# Designing a nanobody against a LIM zinc-binding domain-containing protein

The target was a LIM zinc-binding domain-containing protein from a Candidatus Lokiarchaeota archaeon.

Target sequence: MSELVKCDVCGEEVPKDDSFSHAGKTLCEDCYIDAKMELKACDPMGVRSAKIIEEMTGKSGEESLTDEQKQIYDYIKSHDGAKKNDLADAFEMNEKEIENIFAILRRFELVKAEKRNEEIYLIPFN

Starting nanobody binder, numbered sequentially along the chain: QVQLQESGGGLVQAGGSLRLSCAASGSISSLSDYGWYRQAPGKQREFVAISFNGIIAYAGSVKGRFTISRDNAKNTVYLQMNSLEPEDTAVYYCNVGVAFNSYWGQGTQVTVSA

Here is the predicted structure of the unmutated complex.
């Protein structure tokens, strides 16, 4: 009988043989692929939604950020990139909270992910 | 994986109202962004209403008549459609974003008769 394990990201129960280890977490295949690769360069619907908001409000993506989102964006710019765990420590947030903010920043095309020496950095989009 | 189940479509006379629902299922507890799109026969899919980063936008043709909302406890998105016109006839699709993934519903038909 195959042992079932729970994905630390999405909560899905999968056989242990179908699970993956990444950054100290146990992940299902879908979440492992997302975590191992650079964050998807294209979420066309997410980017489209951000573009619609910019057009309808007349505000840039940067002008549309909350104070907290802006502080994290400014930190990334001033350090020419930052790791997710360094941001979590600096802002006293868990990594999931940082990931959610990064998703918003990415959809506004303000920040992207870059692989540096086997590690993932969040950097200005330019 | 997120599964979306849409409901509330149907046939209605012009001037009537419908409320569409889009319930998300699975292990995901929150939505980062959500919206409604529609596609009429022979036309491209067009945006109807979206919410992103706490900001709501409507297509000009539906502003003032349609209202997007959500029930956070149920992870359900709604589209209240009032003062329906025959030009609103289309298949309506729910779209939700979770992290970096977008999910679509199967669509629900709305038909507005003159």

All structures and changes in binding described here were predicted by computation, and none was confirmed by measurement.

## 1. Asn53→Gln/Ser102→His

Asn53→Gln/Ser102→His was predicted to be binding-neutral, so the starting design remained the baseline. In CDR2, glutamine preserved asparagine's hydrogen bonds to the target's Gln69 and Ser64 backbone, stayed against Ile104 and reached Phe108. In CDR3, histidine still bonded to target Asp43 and added contact with Met45. The binder's Ser32, however, lost its hydrogen bond to target Arg107, which may have offset these gains.

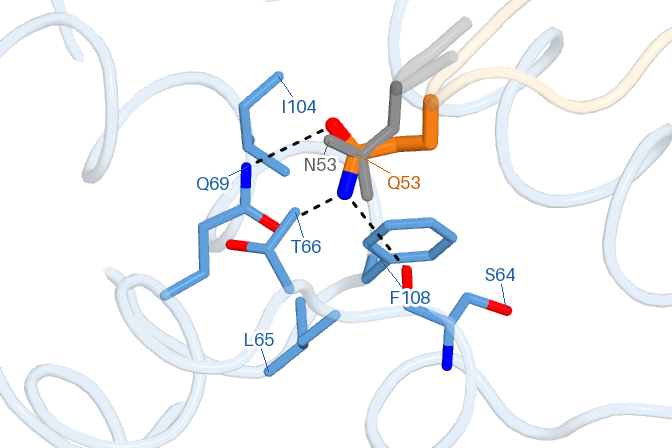
Asn53→Gln near target Ser64, Gln69, Ile104 and Phe108, with the old side chain gray, the new one orange and target residues blue. These views use one predicted model apiece and draw its polar contacts as dashes; a bond that most other predictions lack is treated as absent in the text.

## 2. Ile55→Gln

The Ile55→Gln form of the binder was predicted to grip the target about as tightly as the baseline, and was not kept. Both side chains at this CDR2 position lay against target Ile53. Glutamine's methylene groups could presumably supply enough of that nonpolar contact.

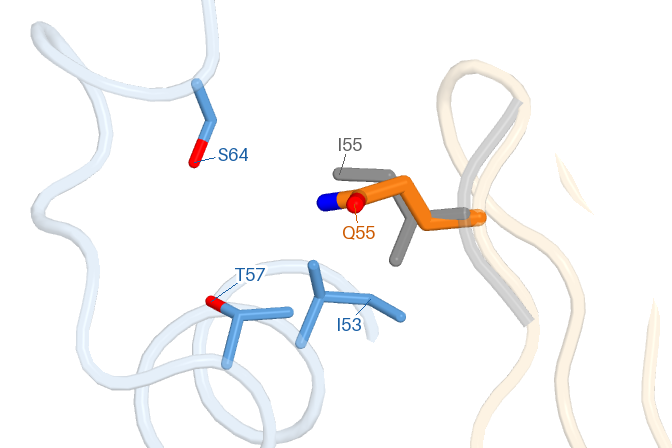
Ile55→Gln with target Ile53, Thr57 and Ser64.

## 3. Ser27→Asn

For Ser27→Asn, the computed effect on binding was neutral, and the baseline stood. Neither residue at this CDR1 position made lasting contact with the target, so exchanging one small polar group for another probably had little to alter.

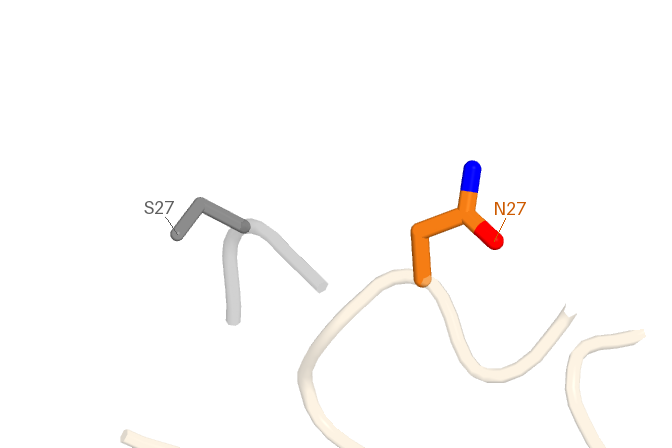
Ser27→Asn, with the old binder laid onto the new pose and no target residue close enough to draw.

## 4. Ser102→Phe

With Ser102→Phe, the binder's modelled hold on the target was essentially unchanged, and serine was retained. The CDR3 hydrogen bond to target Asp43 gave way to a ring resting against Asp43, Met45, Gly46 and Arg107. The broader contact may simply have paid for the lost bond.

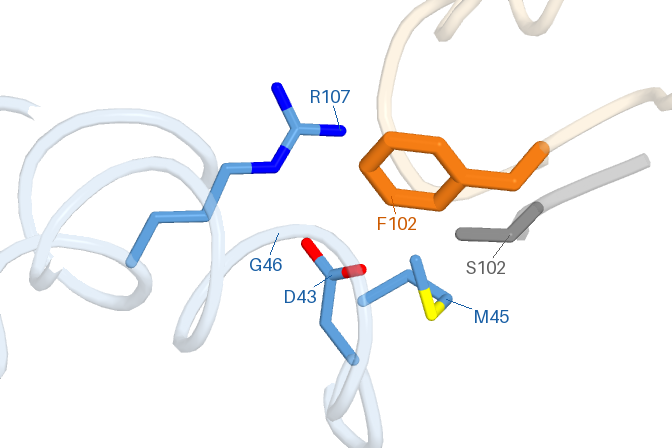
Ser102→Phe among target Asp43, Met45, Gly46 and Arg107.

## 5. Phe52→Tyr

With Phe52→Tyr in place, the binder was predicted to underperform the baseline, and the edit was dropped. In CDR2, Phe52 had nestled among the target's helical residues Ala50, Ile53, Ile104, Arg107 and Phe108. The variant could not be placed reliably on the target, so its contacts were unknown. Plausibly, this largely nonpolar pocket offered the added hydroxyl neither room nor a partner.

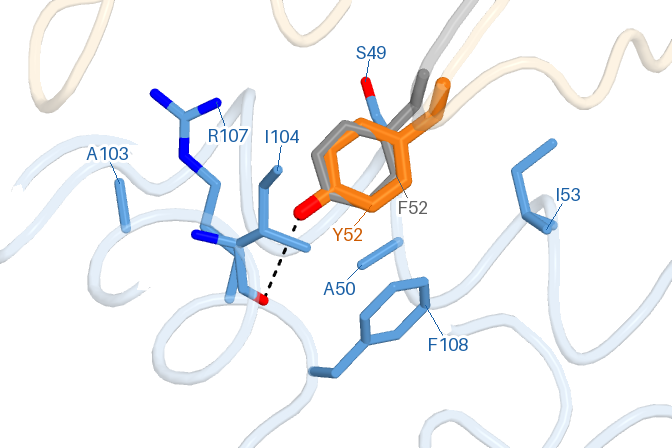
Phe52→Tyr with target Ala50, Ile53, Ile104, Arg107 and Phe108.

## 6. Phe52→Ile/Ala57→Gly

Of the baseline and the Phe52→Ile/Ala57→Gly variant, the better predicted binder was the baseline, by far. Again, no trustworthy binding arrangement emerged. Isoleucine put a shorter, β-branched side chain in place of the pocket-filling ring, while glycine removed the methyl group that had touched target Met56 and may have made CDR2 more flexible. Either edit could have been responsible.

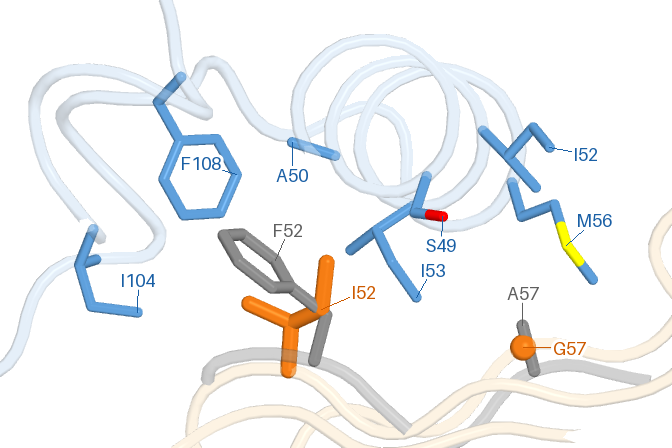
Phe52→Ile/Ala57→Gly with target Ala50, Ile53, Met56, Ile104 and Phe108.

## 7. Ala99→Gly/Asn101→Ile

Ala99→Gly/Asn101→Ile was computed to be neutral for binding and was not carried forward. In CDR3, Ala99 had only grazed target Ala103 and Arg107, whereas glycine made a backbone hydrogen bond to Arg107. Binder residue 101 merely brushed target Lys40 and Arg107 in either form. Both side chains seemed peripheral.

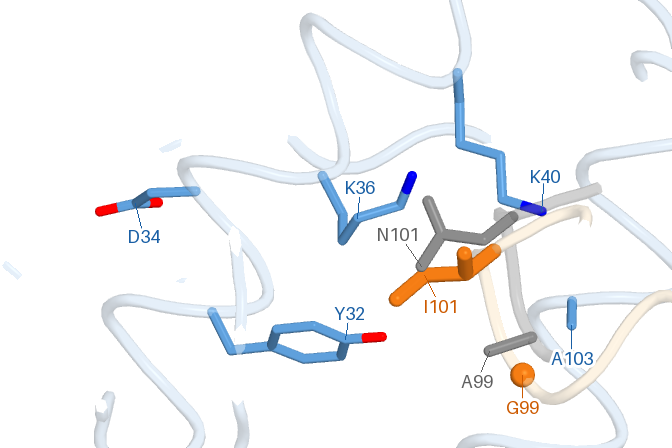
Ala99→Gly/Asn101→Ile with target Asp34, Lys36, Lys40 and Ala103.

## 8. Gly97→Asp/Phe100→Gly

The Gly97→Asp/Phe100→Gly form was predicted to grip the target less tightly and was discarded. In CDR3, Phe100 had lain against target Leu39, Phe102, Ala103 and Arg106, and glycine left only glancing contacts. Asp97 pressed on target Arg107, which Gly97 had hardly reached, but brought its negative charge near target Asp43. The binder also moved on the target and lost its Ser32 bond to target Arg107. Lost packing and charge repulsion were both plausible causes.

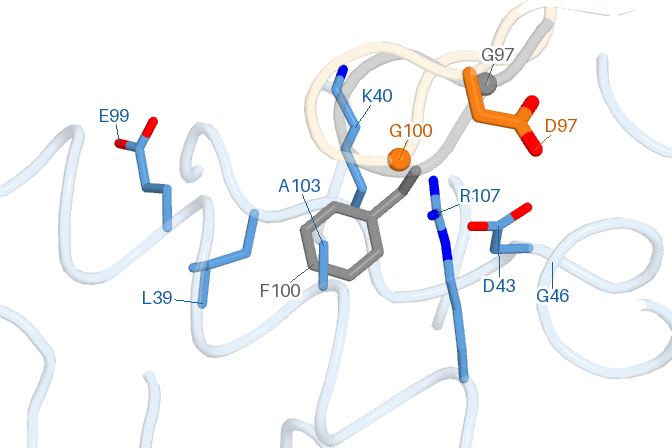
Gly97→Asp/Phe100→Gly with target Leu39, Asp43, Ala103 and Arg107.

## 9. Ile50→Leu/Phe52→Leu

For Ile50→Leu/Phe52→Leu, the computed effect was favorable for binding, and this variant became the baseline. In CDR2, Leu50 kept isoleucine's contacts with target Ser49, Ile52 and Ile53. Leu52 stayed against target Ala50, Ile53 and Phe108 but gave up Ile104 and Arg107, while the binder's Ile55 gained contact with target Ser64. Since the pocket contacts shrank, the benefit perhaps came from an easier fit against the helices. Neither edit could be credited alone.

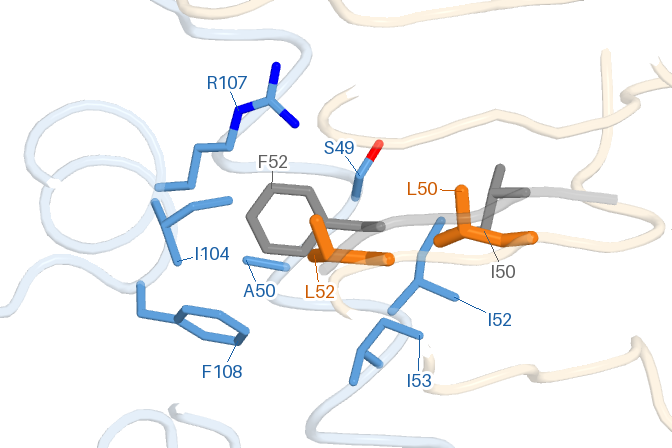
Ile50→Leu/Phe52→Leu with target Ser49, Ala50, Ile52, Ile53 and Phe108.

## 10. Leu52→Phe/Phe100→Met

With Leu52→Phe/Phe100→Met, the modelled hold on the target loosened, so the baseline was kept. Phe52 recovered target Ile104 and Arg107, but the binder's Ile55 lost target Ser64. Met100 left the target's Phe102 and spread along the loop from Lys40 to Asp43. Reversing part of the previous change, losing an aromatic pairing, or both could have explained the decline.

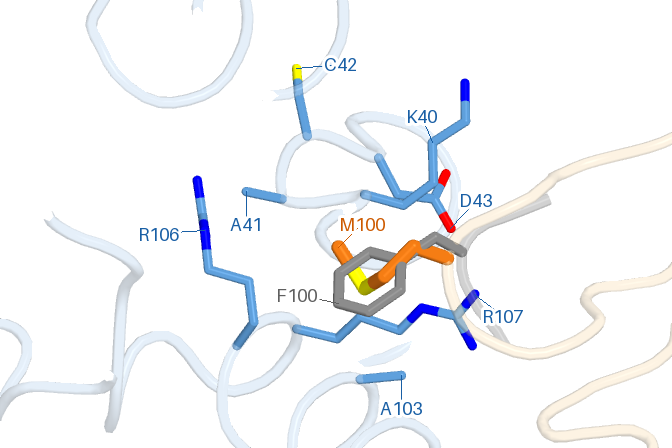
Phe100→Met with target Lys40, Ala41, Cys42, Asp43, Ala103 and Arg106.

## 11. Leu31→Ile

With Leu31→Ile in place, the binder was expected to roughly match the baseline, and leucine stayed. Neither isomer at this CDR1 position engaged the target consistently, which probably made the branching of the side chain unimportant.

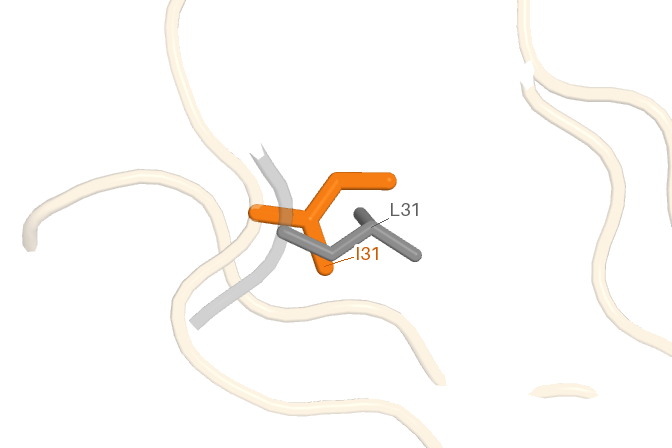
Leu31→Ile, with no target residue near enough to be drawn.

## 12. Leu50→Tyr/Asn95→Phe

Between the baseline and the Leu50→Tyr/Asn95→Phe variant, the prediction strongly favored the baseline. Tyr50 lost target Ile52, and Phe95 in CDR3 only skimmed target Asp43, Gly46 and Arg107, where asparagine had skimmed Met45. Other contacts rearranged: the binder's Leu52 traded target Ile53 for Ile104, its Ile55 lost target Ser64, and framework Tyr37 replaced CDR1 Asp33 in bonding to target Ser49. The added rings may have been too bulky for close seating against the helix.

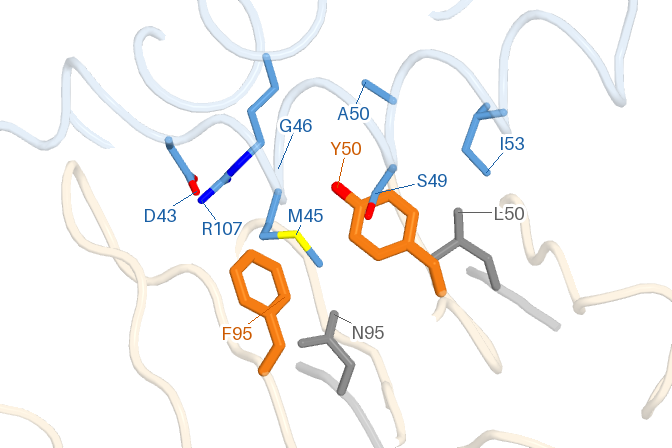
Leu50→Tyr/Asn95→Phe with target Asp43, Met45, Gly46, Ser49 and Ile53.

## 13. Ser32→Asp/Ser102→Met

Ser32→Asp/Ser102→Met was a large predicted loss for binding and was set aside. In this baseline, CDR1 Ser32 lightly touched target Ile104 and Arg107. Aspartate made no dependable contact, and the binder's neighboring Asp33 lost its bond to target Ser49. Met102, like the serine it replaced, lay against target Met45. Since binder position 102 had tolerated large residues earlier, the new charge was the likelier cause, although the contacts did not explain so large a loss.

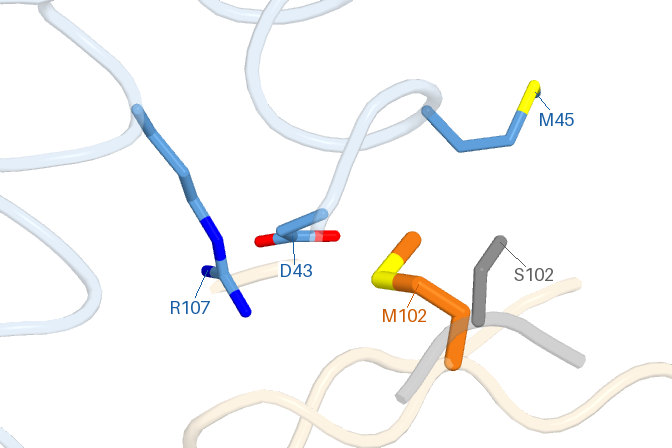
Ser102→Met with target Asp43, Met45 and Arg107.

## 14. Phe100→Tyr/Asn101→Glu

The Phe100→Tyr/Asn101→Glu form had a weaker predicted grip than the baseline and was not adopted. Tyr100 kept target Phe102 and reached Glu99, but lost Lys40, Ala103 and Arg106. Glu101 gained a hydrogen bond to target Arg107 through its backbone, without forming a salt bridge. That bond may have been too little to compensate for the displaced ring.

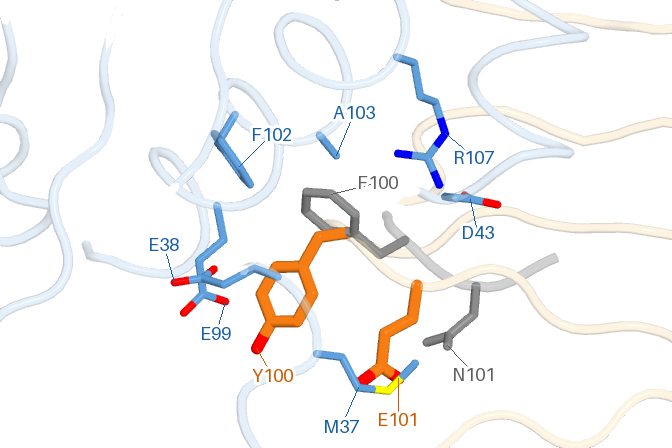
Phe100→Tyr/Asn101→Glu with target Glu99, Phe102, Ala103 and Arg107.

## 15. Ile55→Gln/Ala99→Gly

For Ile55→Gln/Ala99→Gly, the computed effect on binding was neutral, leaving the baseline in place. Gln55 retained target Ile53 but lost Ser64. By now the binder's Ala99 already made the backbone hydrogen bond to target Arg107, and glycine preserved it. Both edits echoed their earlier results, suggesting some latitude at these positions.

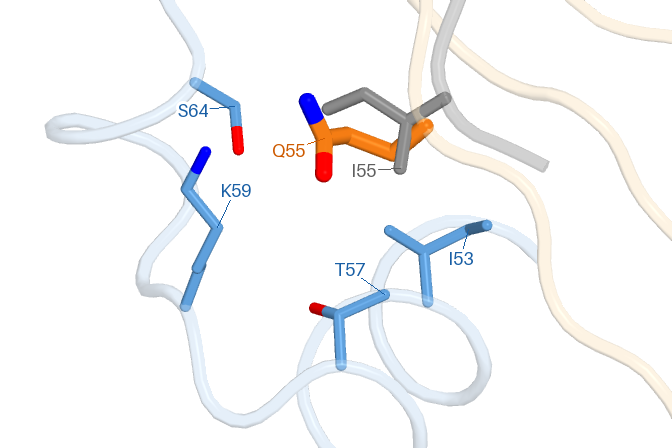
Ile55→Gln with target Ile53, Thr57, Lys59 and Ser64.

## 16. Leu52→Ile/Ile55→Arg

With Leu52→Ile/Ile55→Arg, the binder's predicted hold slackened, and neither edit was kept. Ile52 retained leucine's target partners and added Ser49, whose bond to the binder's Asp33 disappeared. Arg55 left target Ile53 and bonded to the backbone of Glu63, but placed its positive charge beside target Lys59. Repulsion there, or a poorer fit of β-branched isoleucine in the pocket, could have outweighed the new bond.

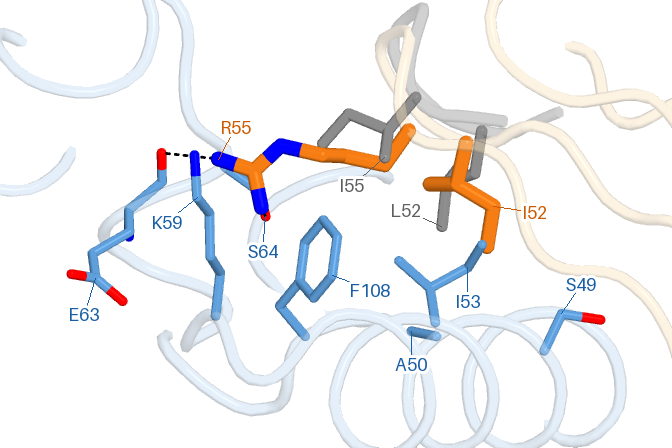
Leu52→Ile/Ile55→Arg with target Ser49, Ile53, Lys59, Glu63 and Phe108.

## 17. Asp33→Glu

With Asp33→Glu in place, the binder was computed to underperform the baseline, so aspartate remained. Both acids at this CDR1 position formed a salt bridge with target Arg107 and a hydrogen bond to Ser49. The contacts therefore did not explain the result, though the longer side chain may have been more strained or costlier to immobilize.

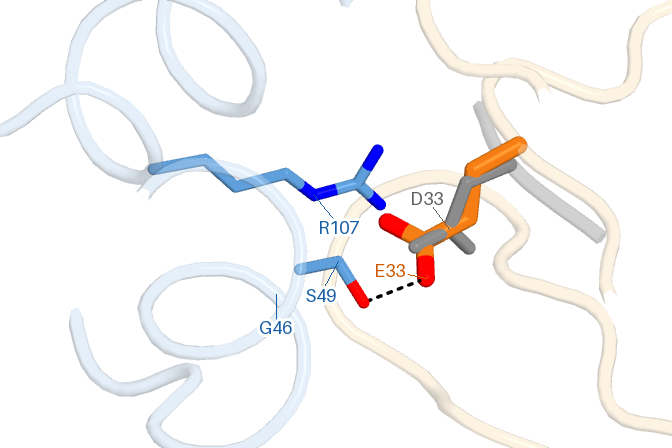
Asp33→Glu with target Gly46, Ser49 and Arg107.

## 18. Ser32→Leu

Of the baseline and the Ser32→Leu variant, the better predicted binder was the variant, which became the new baseline. Where serine had made only faint contact, leucine settled against target Asn100 and Arg107, and the binder's Asn95 closed onto target Met45. The binder's Asp33 lost its bond to target Ser49 but kept its salt bridge. Leucine probably helped by covering the aliphatic parts of these polar side chains. The Ser49 bond, also lost in several poorer variants, was evidently dispensable here.

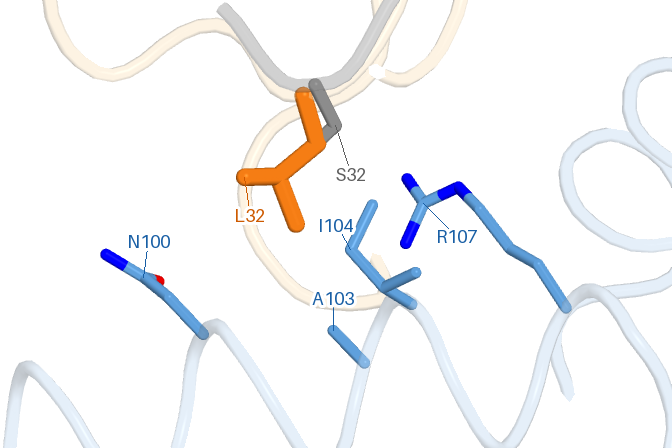
Ser32→Leu with target Asn100, Ala103, Ile104 and Arg107.

## The resulting design and what the target favored

The best design carried Ser32→Leu/Ile50→Leu/Phe52→Leu. It was predicted to bind far better than the starting nanobody, with a confidently modelled interface.

Final sequence: QVQLQESGGGLVQAGGSLRLSCAASGSISSLLDYGWYRQAPGKQREFVALSLNGIIAYAGSVKGRFTISRDNAKNTVYLQMNSLEPEDTAVYYCNVGVAFNSYWGQGTQVTVSA

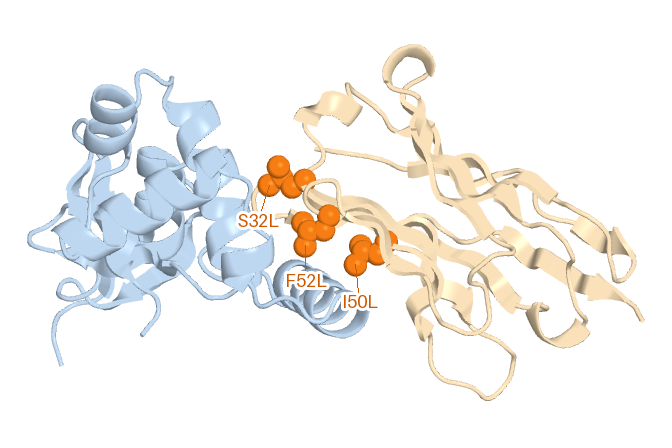
The whole final complex, with the target pale blue, the binder pale orange and side chains that differ from the start as orange spheres.

The predictions favored moderately sized nonpolar side chains against the target's helices. Binder Leu50 and Leu52 together covered target Ser49, Ala50, Ile52, Ile53 and Phe108, and Leu32 covered target Asn100 and Arg107. Phenylalanine was preferred at binder position 100, beside target Phe102, Ala103 and Arg106, although its replacements were never tested alone. The binder's framework residues Tyr37 and Trp104 against target Met45, and Phe47 against target Ile52, extended this surface but were never varied.

Among polar contacts, the predictions favored the short acid Asp33 on the binder, opposite target Arg107. An amide at binder position 53 supplied hydrogen bonds to the target's Gln69 and Ser64 backbone. Binder positions 27, 31, 55, 99, 101 and 102 tolerated some substitutions without predicted gain.

The predictions disfavored tyrosine at binder position 52 and glutamate at 33. With less certainty, because these edits came in pairs, they also argued against isoleucine at binder position 52, glycine at 57, rings at 50 and 95, aspartate at 32, and like charges beside target Asp43 or Lys59.